Designing a minibinder against an Aeromonas Sel1 repeat protein

The surface the binder covers is a run of helices and loops on a Sel1 repeat family protein from Aeromonas, mixing nonpolar and aromatic side chains with acidic ones. All structures and binding outcomes here are computed, not measured.

Target sequence: MKQDDFNYIKSLITKAMAGDKFSQMDLAIVYHKGELTDVDLVEACYWYEKAALQGLPMAEFSIAFMLEHGLGTAKNEAQALYWYEKAAEHGVKEALFTLGVMYEEGRGCTQDLEKANIFYYKCANLNCPQAIDKLRDLGLIIEDIWVNAWLGFSSVH

Starting binder, 67 residues: MSERERLRQLAAEQQSLREGRPLTPEEIARRAARGREQARALSEQGIDSVDHPYRMNPNAPDRYLRR

Computed backbone of the complex, before any changes:
Amino acid sequence: MKQDDFNYIKSLITKAMAGDKFSQMDLAIVYHKGELTDVDLVEACYWYEKAALQGLPMAEFSIAFMLEHGLGTAKNEAQALYWYEKAAEHGVKEALFTLGVMYEEGRGCTQDLEKANIFYYKCANLNCPQAIDKLRDLGLIIEDIWVNAWLGFSSVH
Amino acid sequence: MSERERLRQLAAEQQSLREGRPLTPEEIARRAARGREQARALSEQGIDSVDHPYRMNPNAPDRYLRR
Repeated sequence: MKQDDFNYIKSLITKAMAGDKFSQMDLAIVYHKGELTDVDLVEACYWYEKAALQGLPMAEFSIAFMLEHGLGTAKNEAQALYWYEKAAEHGVKEALFTLGVMYEEGRGCTQDLEKANIFYYKCANLNCPQAIDKLRDLGLIIEDIWVNAWLGFSSVH
Repeated sequence: MSERERLRQLAAEQQSLREGRPLTPEEIARRAARGREQARALSEQGIDSVDHPYRMNPNAPDRYLRR
């Protein structure tokens, strides 16, 4: 158990330094959670970015989240938007909803309400409750009307 | 030396090598304290950074473990 933890971390570091994107993601999580060592969000960001540069969708989402909130790095909403868009290309639904909010509020970008709604529809198509609620609040989805006729629409109750 | 301390030392050696300088115990402690404070502040805003964006996605483990 304890010896297994040491061997696990040593192997993880070796593989991450050799460029293995899954080990880079795992190592970033270790620093982010602080389960095996102290929390170090600066180090977490480093390894998230390495994995994200190799196209790992959850690393792209994770570094975007860190940049949006200034966790272990300077807050940078424009760069967060870039990484969220990469994650969204891979269908990470949390990235889609966040992009909708960012375009709606003009964070890291010029406000674009039509683009925001496109991201909300894409997220709702992945059965994201937050996007469905947002579209309902915007009056773009009418609950209790034509549920069967919604099969080609972006959301379904 | 405890296994926890050995793991911490291994991680610190990797961090120091990567940054090209030793990280002091004070700097490591400040990073840890700040990380916990930031997680707490986000939690008060309803944003759960401790569960990670990765863990909030039910399919995230499958996706990040795939080639």

Each trial mutates the template, meaning the best binder so far, and is compared with it.

What would you expect glycine 35 to valine with histidine 52 to leucine to do to binding?

Result: Probably weaken it; no reliable pose is predicted. In the template, Gly35 only grazes target Val39 and Leu41, and His52 has no steady partner. The contacts do not explain the loss or single out either mutation.

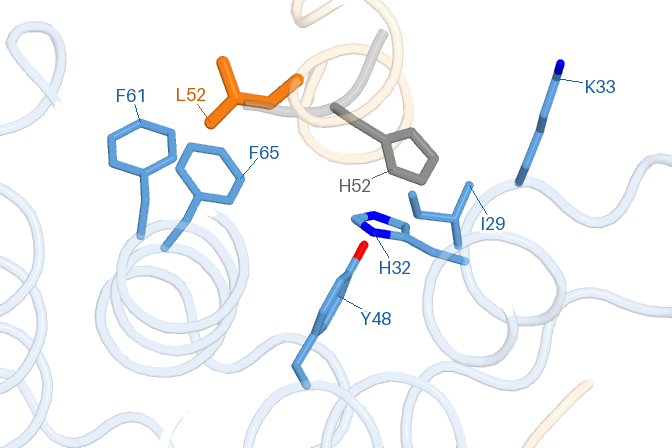
Histidine 52 to leucine near target His32, Phe61 and Phe65, with the old side chain gray, the new orange and target residues blue. Only one of the repeated predictions is pictured each time, with dashes for its possible hydrogen bonds; some don't hold up in repeat predictions, and the text doesn't count them.

What is the effect of tyrosine 64 to isoleucine?

Result: Neutral, as predicted. Tyr64, in a loop, hydrogen-bonds to target Asp26 and lies against Phe22, Met25, Ile29, Leu56 and Met58. Isoleucine touches only target Tyr8 and Ile29, so the tyrosine's broad contact seems dispensable.

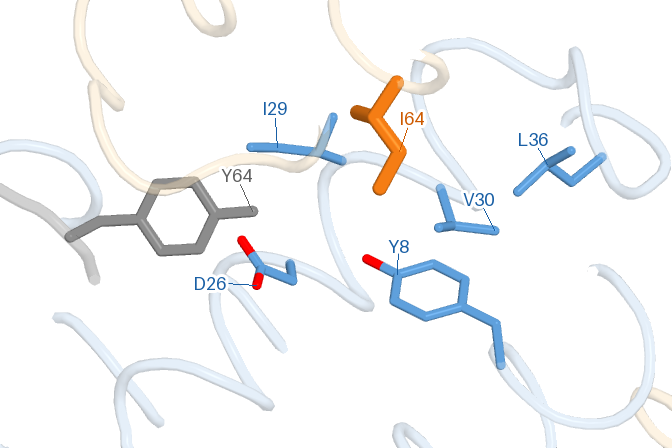
Tyrosine 64 to isoleucine, overlaid near target Tyr8, Asp26 and Ile29.

Is binding gained or reduced with leucine 42 to phenylalanine?

Result: Reduced in the prediction, with no dependable pose. Leu42, on the second helix, rests against target His69 and Leu71. A rigid ring may fit poorly there.

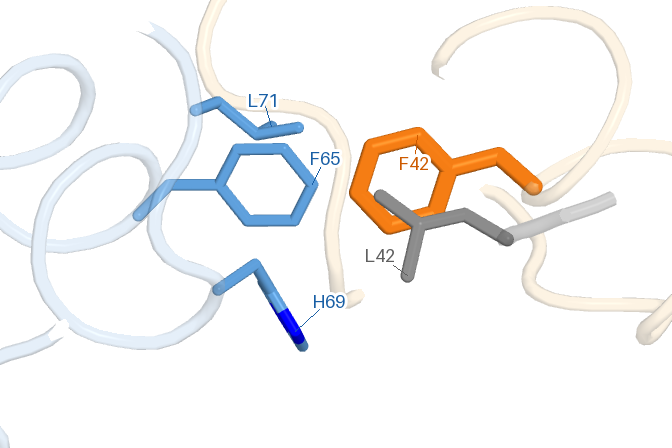
Leucine 42 to phenylalanine, overlaid on the template's pose near target Phe65, His69 and Leu71.

Rate methionine 56 to arginine: helps, hurts, or neutral?

Result: Neutral, as modelled. Met56, in a loop, brushes target Glu94. Arginine could pair with that acid but finds no steady contact. Elsewhere, binder Gln14 gains a hydrogen bond to target Glu43.

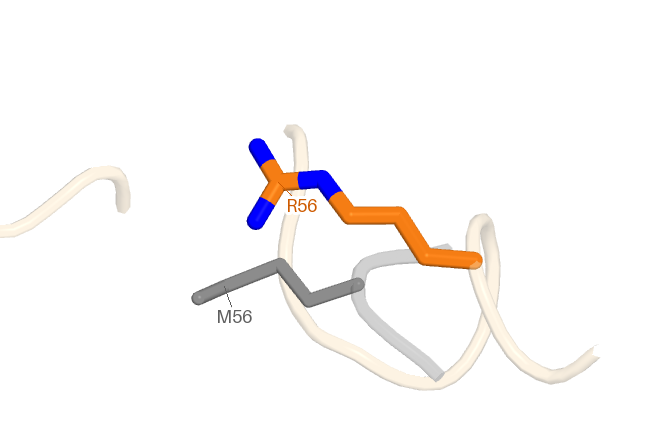
Methionine 56 to arginine, with no target residue close enough to draw.

What might leucine 42 to glutamate do to binding strength?

Result: Probably weaken it; the predicted pose becomes uncertain. A charge replaces the nonpolar group lying against target His69 and Leu71. Together with the phenylalanine result, this suggests the site wants both leucine's shape and its greasiness.

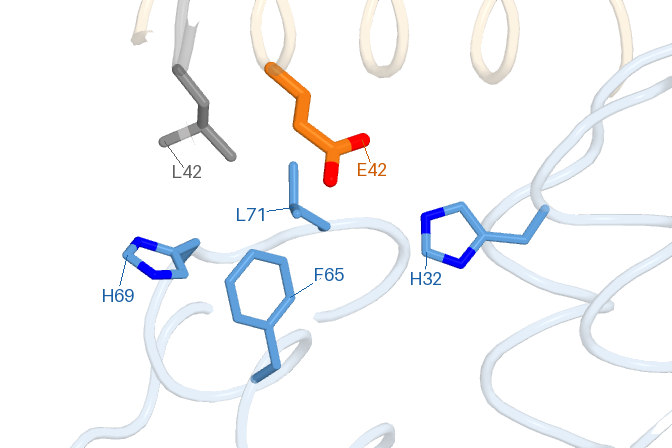
Leucine 42 to glutamate near target His32, Phe65, His69 and Leu71.

What is the effect of leucine 10 to lysine with arginine 31 to phenylalanine?

Result: Negative, with no trustworthy pose computed. Leu10, on the first helix, nestles against target Phe6, Lys10 and Ile13, while Arg31, on the second, forms a salt bridge with target Asp40. Either adding charge to the first site or removing it from the second could be responsible.

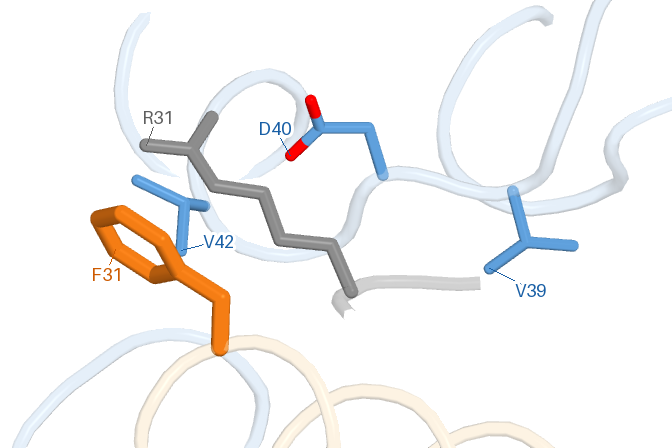
Arginine 31 to phenylalanine, overlaid on the template's pose near target Val39, Asp40 and Val42.

Does histidine 52 to aspartate gain or reduce binding?

Result: Predicted binding is reduced, and no convincing pose emerges. His52, on the third helix, has no steady target contact to lose, so the cause is unclear. Both variants that replace it fare worse.

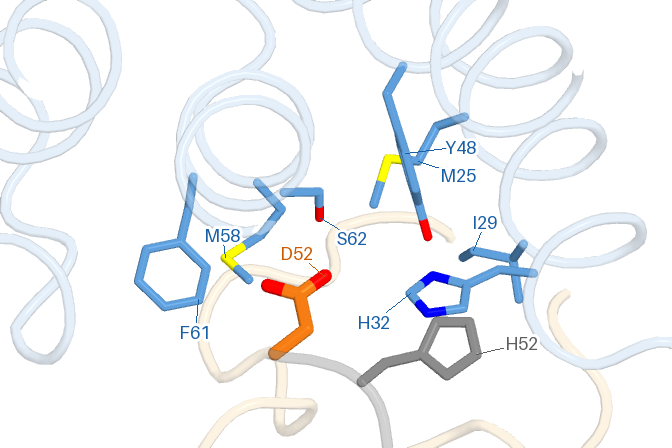
Histidine 52 to aspartate, overlaid on the template's pose near target Ile29, His32 and Phe61.

Does tyrosine 64 to tryptophan help, hurt, or neither?

Result: Neither, by prediction. The larger ring touches only target Ile29 and gives up the hydrogen bond to Asp26. As with isoleucine, losing most of the tyrosine's contacts costs little.

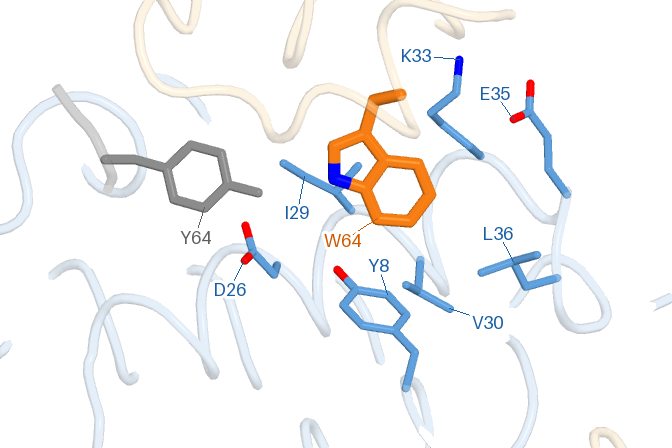
Tyrosine 64 to tryptophan, overlaid near target Tyr8, Asp26 and Ile29.

What would you expect from arginine 63 to lysine?

Result: Probably no change in predicted binding. The positive charge stays, and neither side chain holds a steady target contact from this loop position.

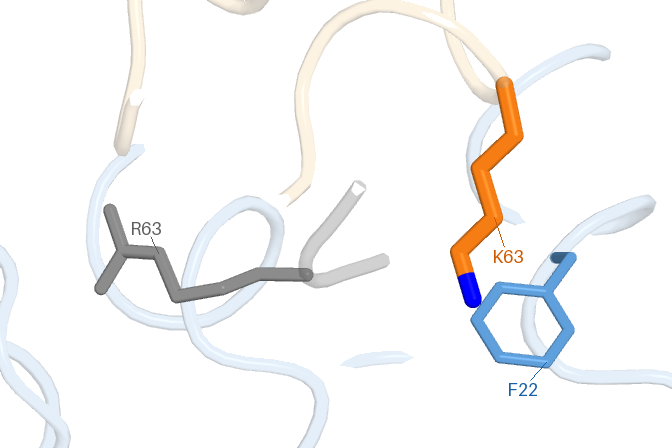
Arginine 63 to lysine, overlaid near target Phe22.

How does methionine 56 to phenylalanine affect binding?

Result: Positively, in the prediction, and this becomes the template. The ring settles against target Glu94, which methionine only brushed, perhaps by offering a broader, stiffer surface. Binder Gln14 again bonds to target Glu43, but it did so with arginine 56 to no benefit.

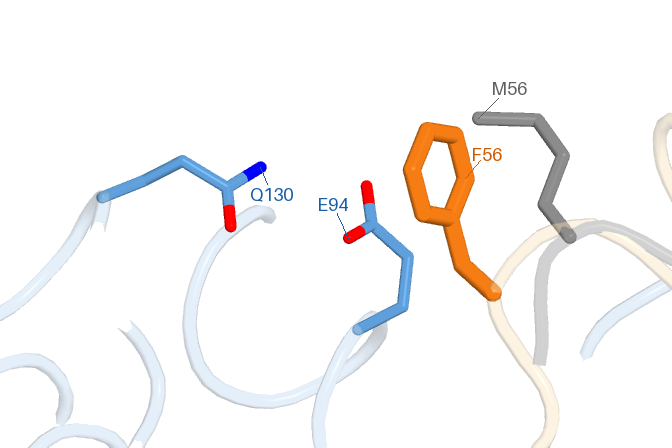
Methionine 56 to phenylalanine near target Glu94 and Gln130.

Is binding gained or reduced with glutamine 14 to arginine plus proline 61 to leucine?

Result: Reduced, as computed. On the first helix, Arg14 keeps the hydrogen bond to target Tyr31 and forms a salt bridge with Glu43, but leaves Ile13. In the loop, Leu61 reaches target Ile29, Val30, Lys33 and Leu36, where proline had no steady contact. Binder Leu7, however, loses target Asp5 and Phe6. The new contacts may come at the expense of the first helix's seating, though neither mutation can be blamed alone.

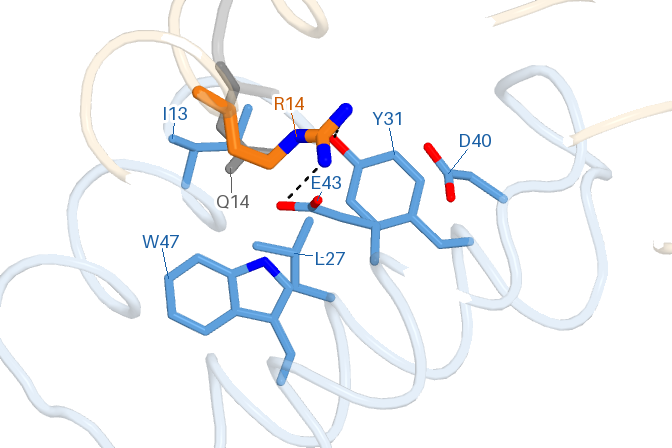
Glutamine 14 to arginine near target Ile13, Tyr31, Glu43 and Trp47.

Rate alanine 11 to phenylalanine with tyrosine 54 to leucine: helps, hurts, or neutral?

Result: Helps, by a large predicted margin, and both mutations enter the template. Ala11, on the first helix, touched target Tyr31 and Thr37; phenylalanine adds Ile9, Val30 and Leu36. Leu54, on the third helix, keeps the tyrosine's contact with target Ile29 and adds Lys33. The gain comes despite lost salt bridges to target Asp38 and Lys33. Filling a nonpolar hollow with the ring is a plausible cause, but neither mutation is tested alone.

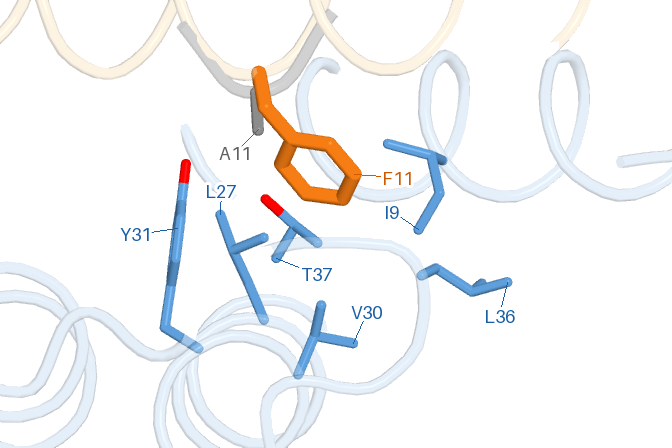
Alanine 11 to phenylalanine near target Ile9, Val30, Tyr31, Leu36 and Thr37.

What would leucine 7 to valine with proline 53 to glutamine do to binding?

Result: Probably weaken it, according to the prediction. On the first helix, the shorter Val7 keeps target Met1 and Phe6 but loses Asp5, Ile9 and Leu36. On the third, Gln53 keeps target Ser62 but trades His32 and Phe65 for Tyr48. Thinner nonpolar packing at either site could account for the decline.

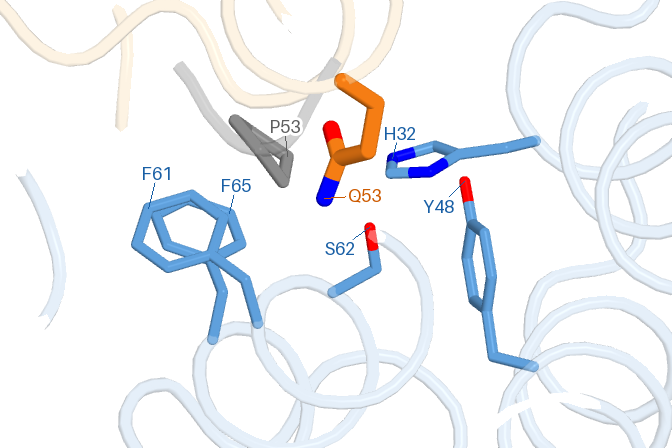
Proline 53 to glutamine near target His32, Tyr48, Ser62 and Phe65.

What is the effect of alanine 39 to isoleucine?

Result: Positive, as modelled, and the template takes it on. Ala39, on the second helix, had no steady partner, whereas isoleucine reaches target Leu41. Binder Gln38 also gains Leu41, and binder Arg36 meets target Val39. The larger nonpolar side chain seems to close a gap.

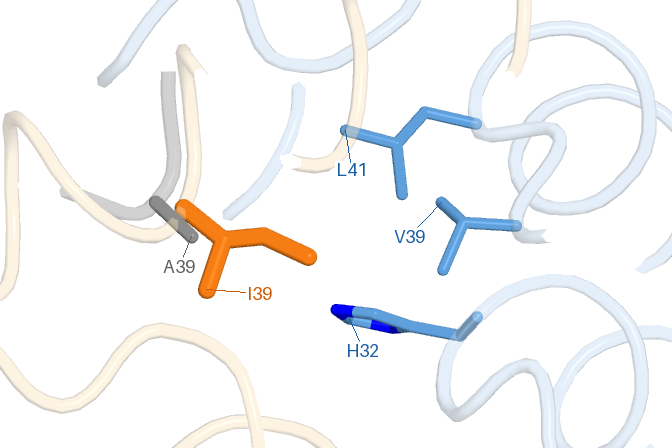
Alanine 39 to isoleucine near target His32, Val39 and Leu41.

Is binding gained or reduced with glutamine 14 to leucine?

Result: Neither; predicted binding is about the same. Leucine gives up hydrogen bonds to target Tyr31 and Glu43, keeps packing against Ile13, Tyr31 and Trp47, and adds Met17. Nonpolar contact may offset the lost bonds.

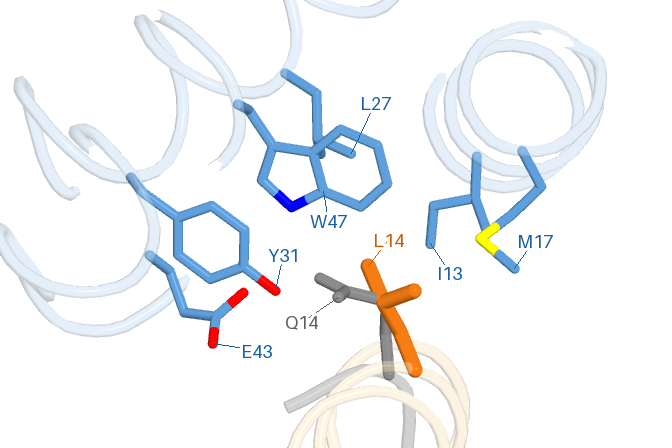
Glutamine 14 to leucine near target Ile13, Met17, Tyr31, Glu43 and Trp47.

Rate proline 53 to isoleucine: helps, hurts, or neutral?

Result: Neutral, as computed. Isoleucine loses proline's backbone hydrogen bond to target Ser62, still lies against Ser62 and Phe65, and adds Tyr48. Proline itself appears unnecessary, and unlike glutamine, isoleucine stays on Phe65.

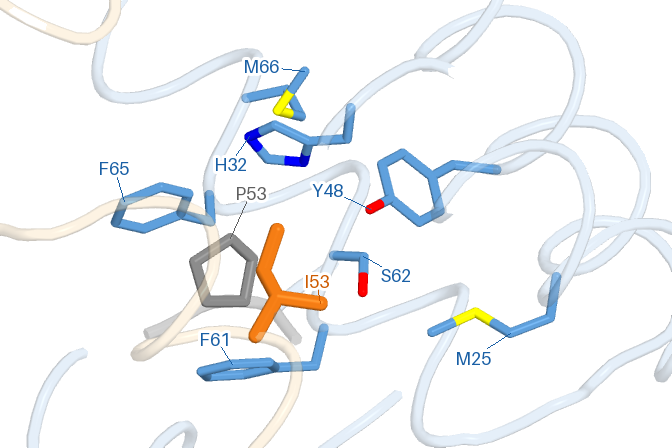
Proline 53 to isoleucine near target Tyr48, Ser62 and Phe65.

What would you expect leucine 17 to arginine to do?

Result: Probably nothing to predicted binding. Both side chains rest against target Met17 from the first helix, so arginine's long hydrocarbon stem may stand in for leucine.

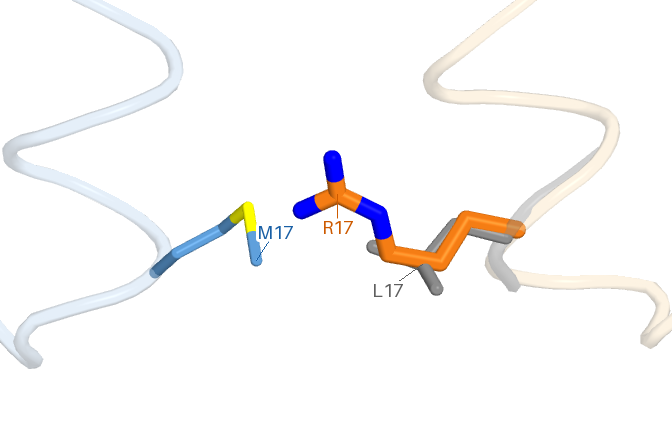
Leucine 17 to arginine beside target Met17.

The best design carries methionine 56 to phenylalanine, alanine 11 to phenylalanine, tyrosine 54 to leucine and alanine 39 to isoleucine. It is predicted to bind far better than the starting binder, with a confidently modelled interface.

Final binder: MSERERLRQLFAEQQSLREGRPLTPEEIARRAARGREQIRALSEQGIDSVDHPLRFNPNAPDRYLRR

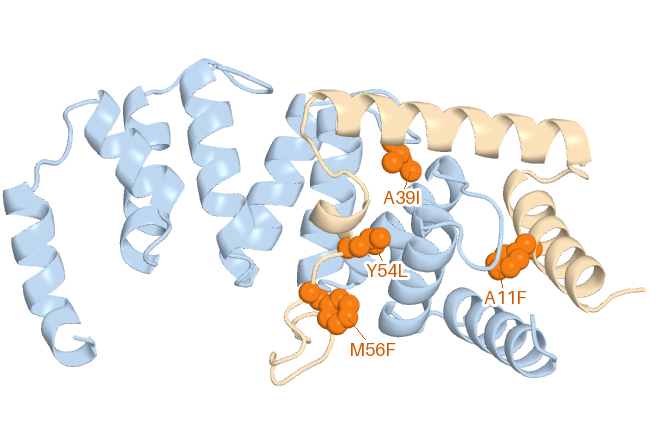
The final complex, target pale blue and binder pale orange, with side chains that differ from the start as orange spheres.

For this target, the predictions favor well-fitted nonpolar side chains. On the binder's first helix, Leu7, Leu10 and Phe11 cover the patch around target Phe6, Ile9 and Tyr31. On the second, Ile39 meets target Leu41, and Leu42 meets His69 and Leu71. On the third, Leu54 lies on target Ile29, proline or isoleucine 53 on Phe65, and His52, in the final model, on Phe61 and Phe65. Phenylalanine is favored at binder position 56, although its contact with target Glu94 does not persist in that model.

Binder Arg18 and Arg31 supply positive partners for target Glu43 and Asp40, while binder positions 17, 63 and 64 tolerate the changes tried, and 14 accepts leucine. The predictions argue against a ring or an acid at 42 and against aspartate at 52. Less certainly, because these come only in pairs, they discourage shortening Leu7, charging Leu10 or removing Arg31.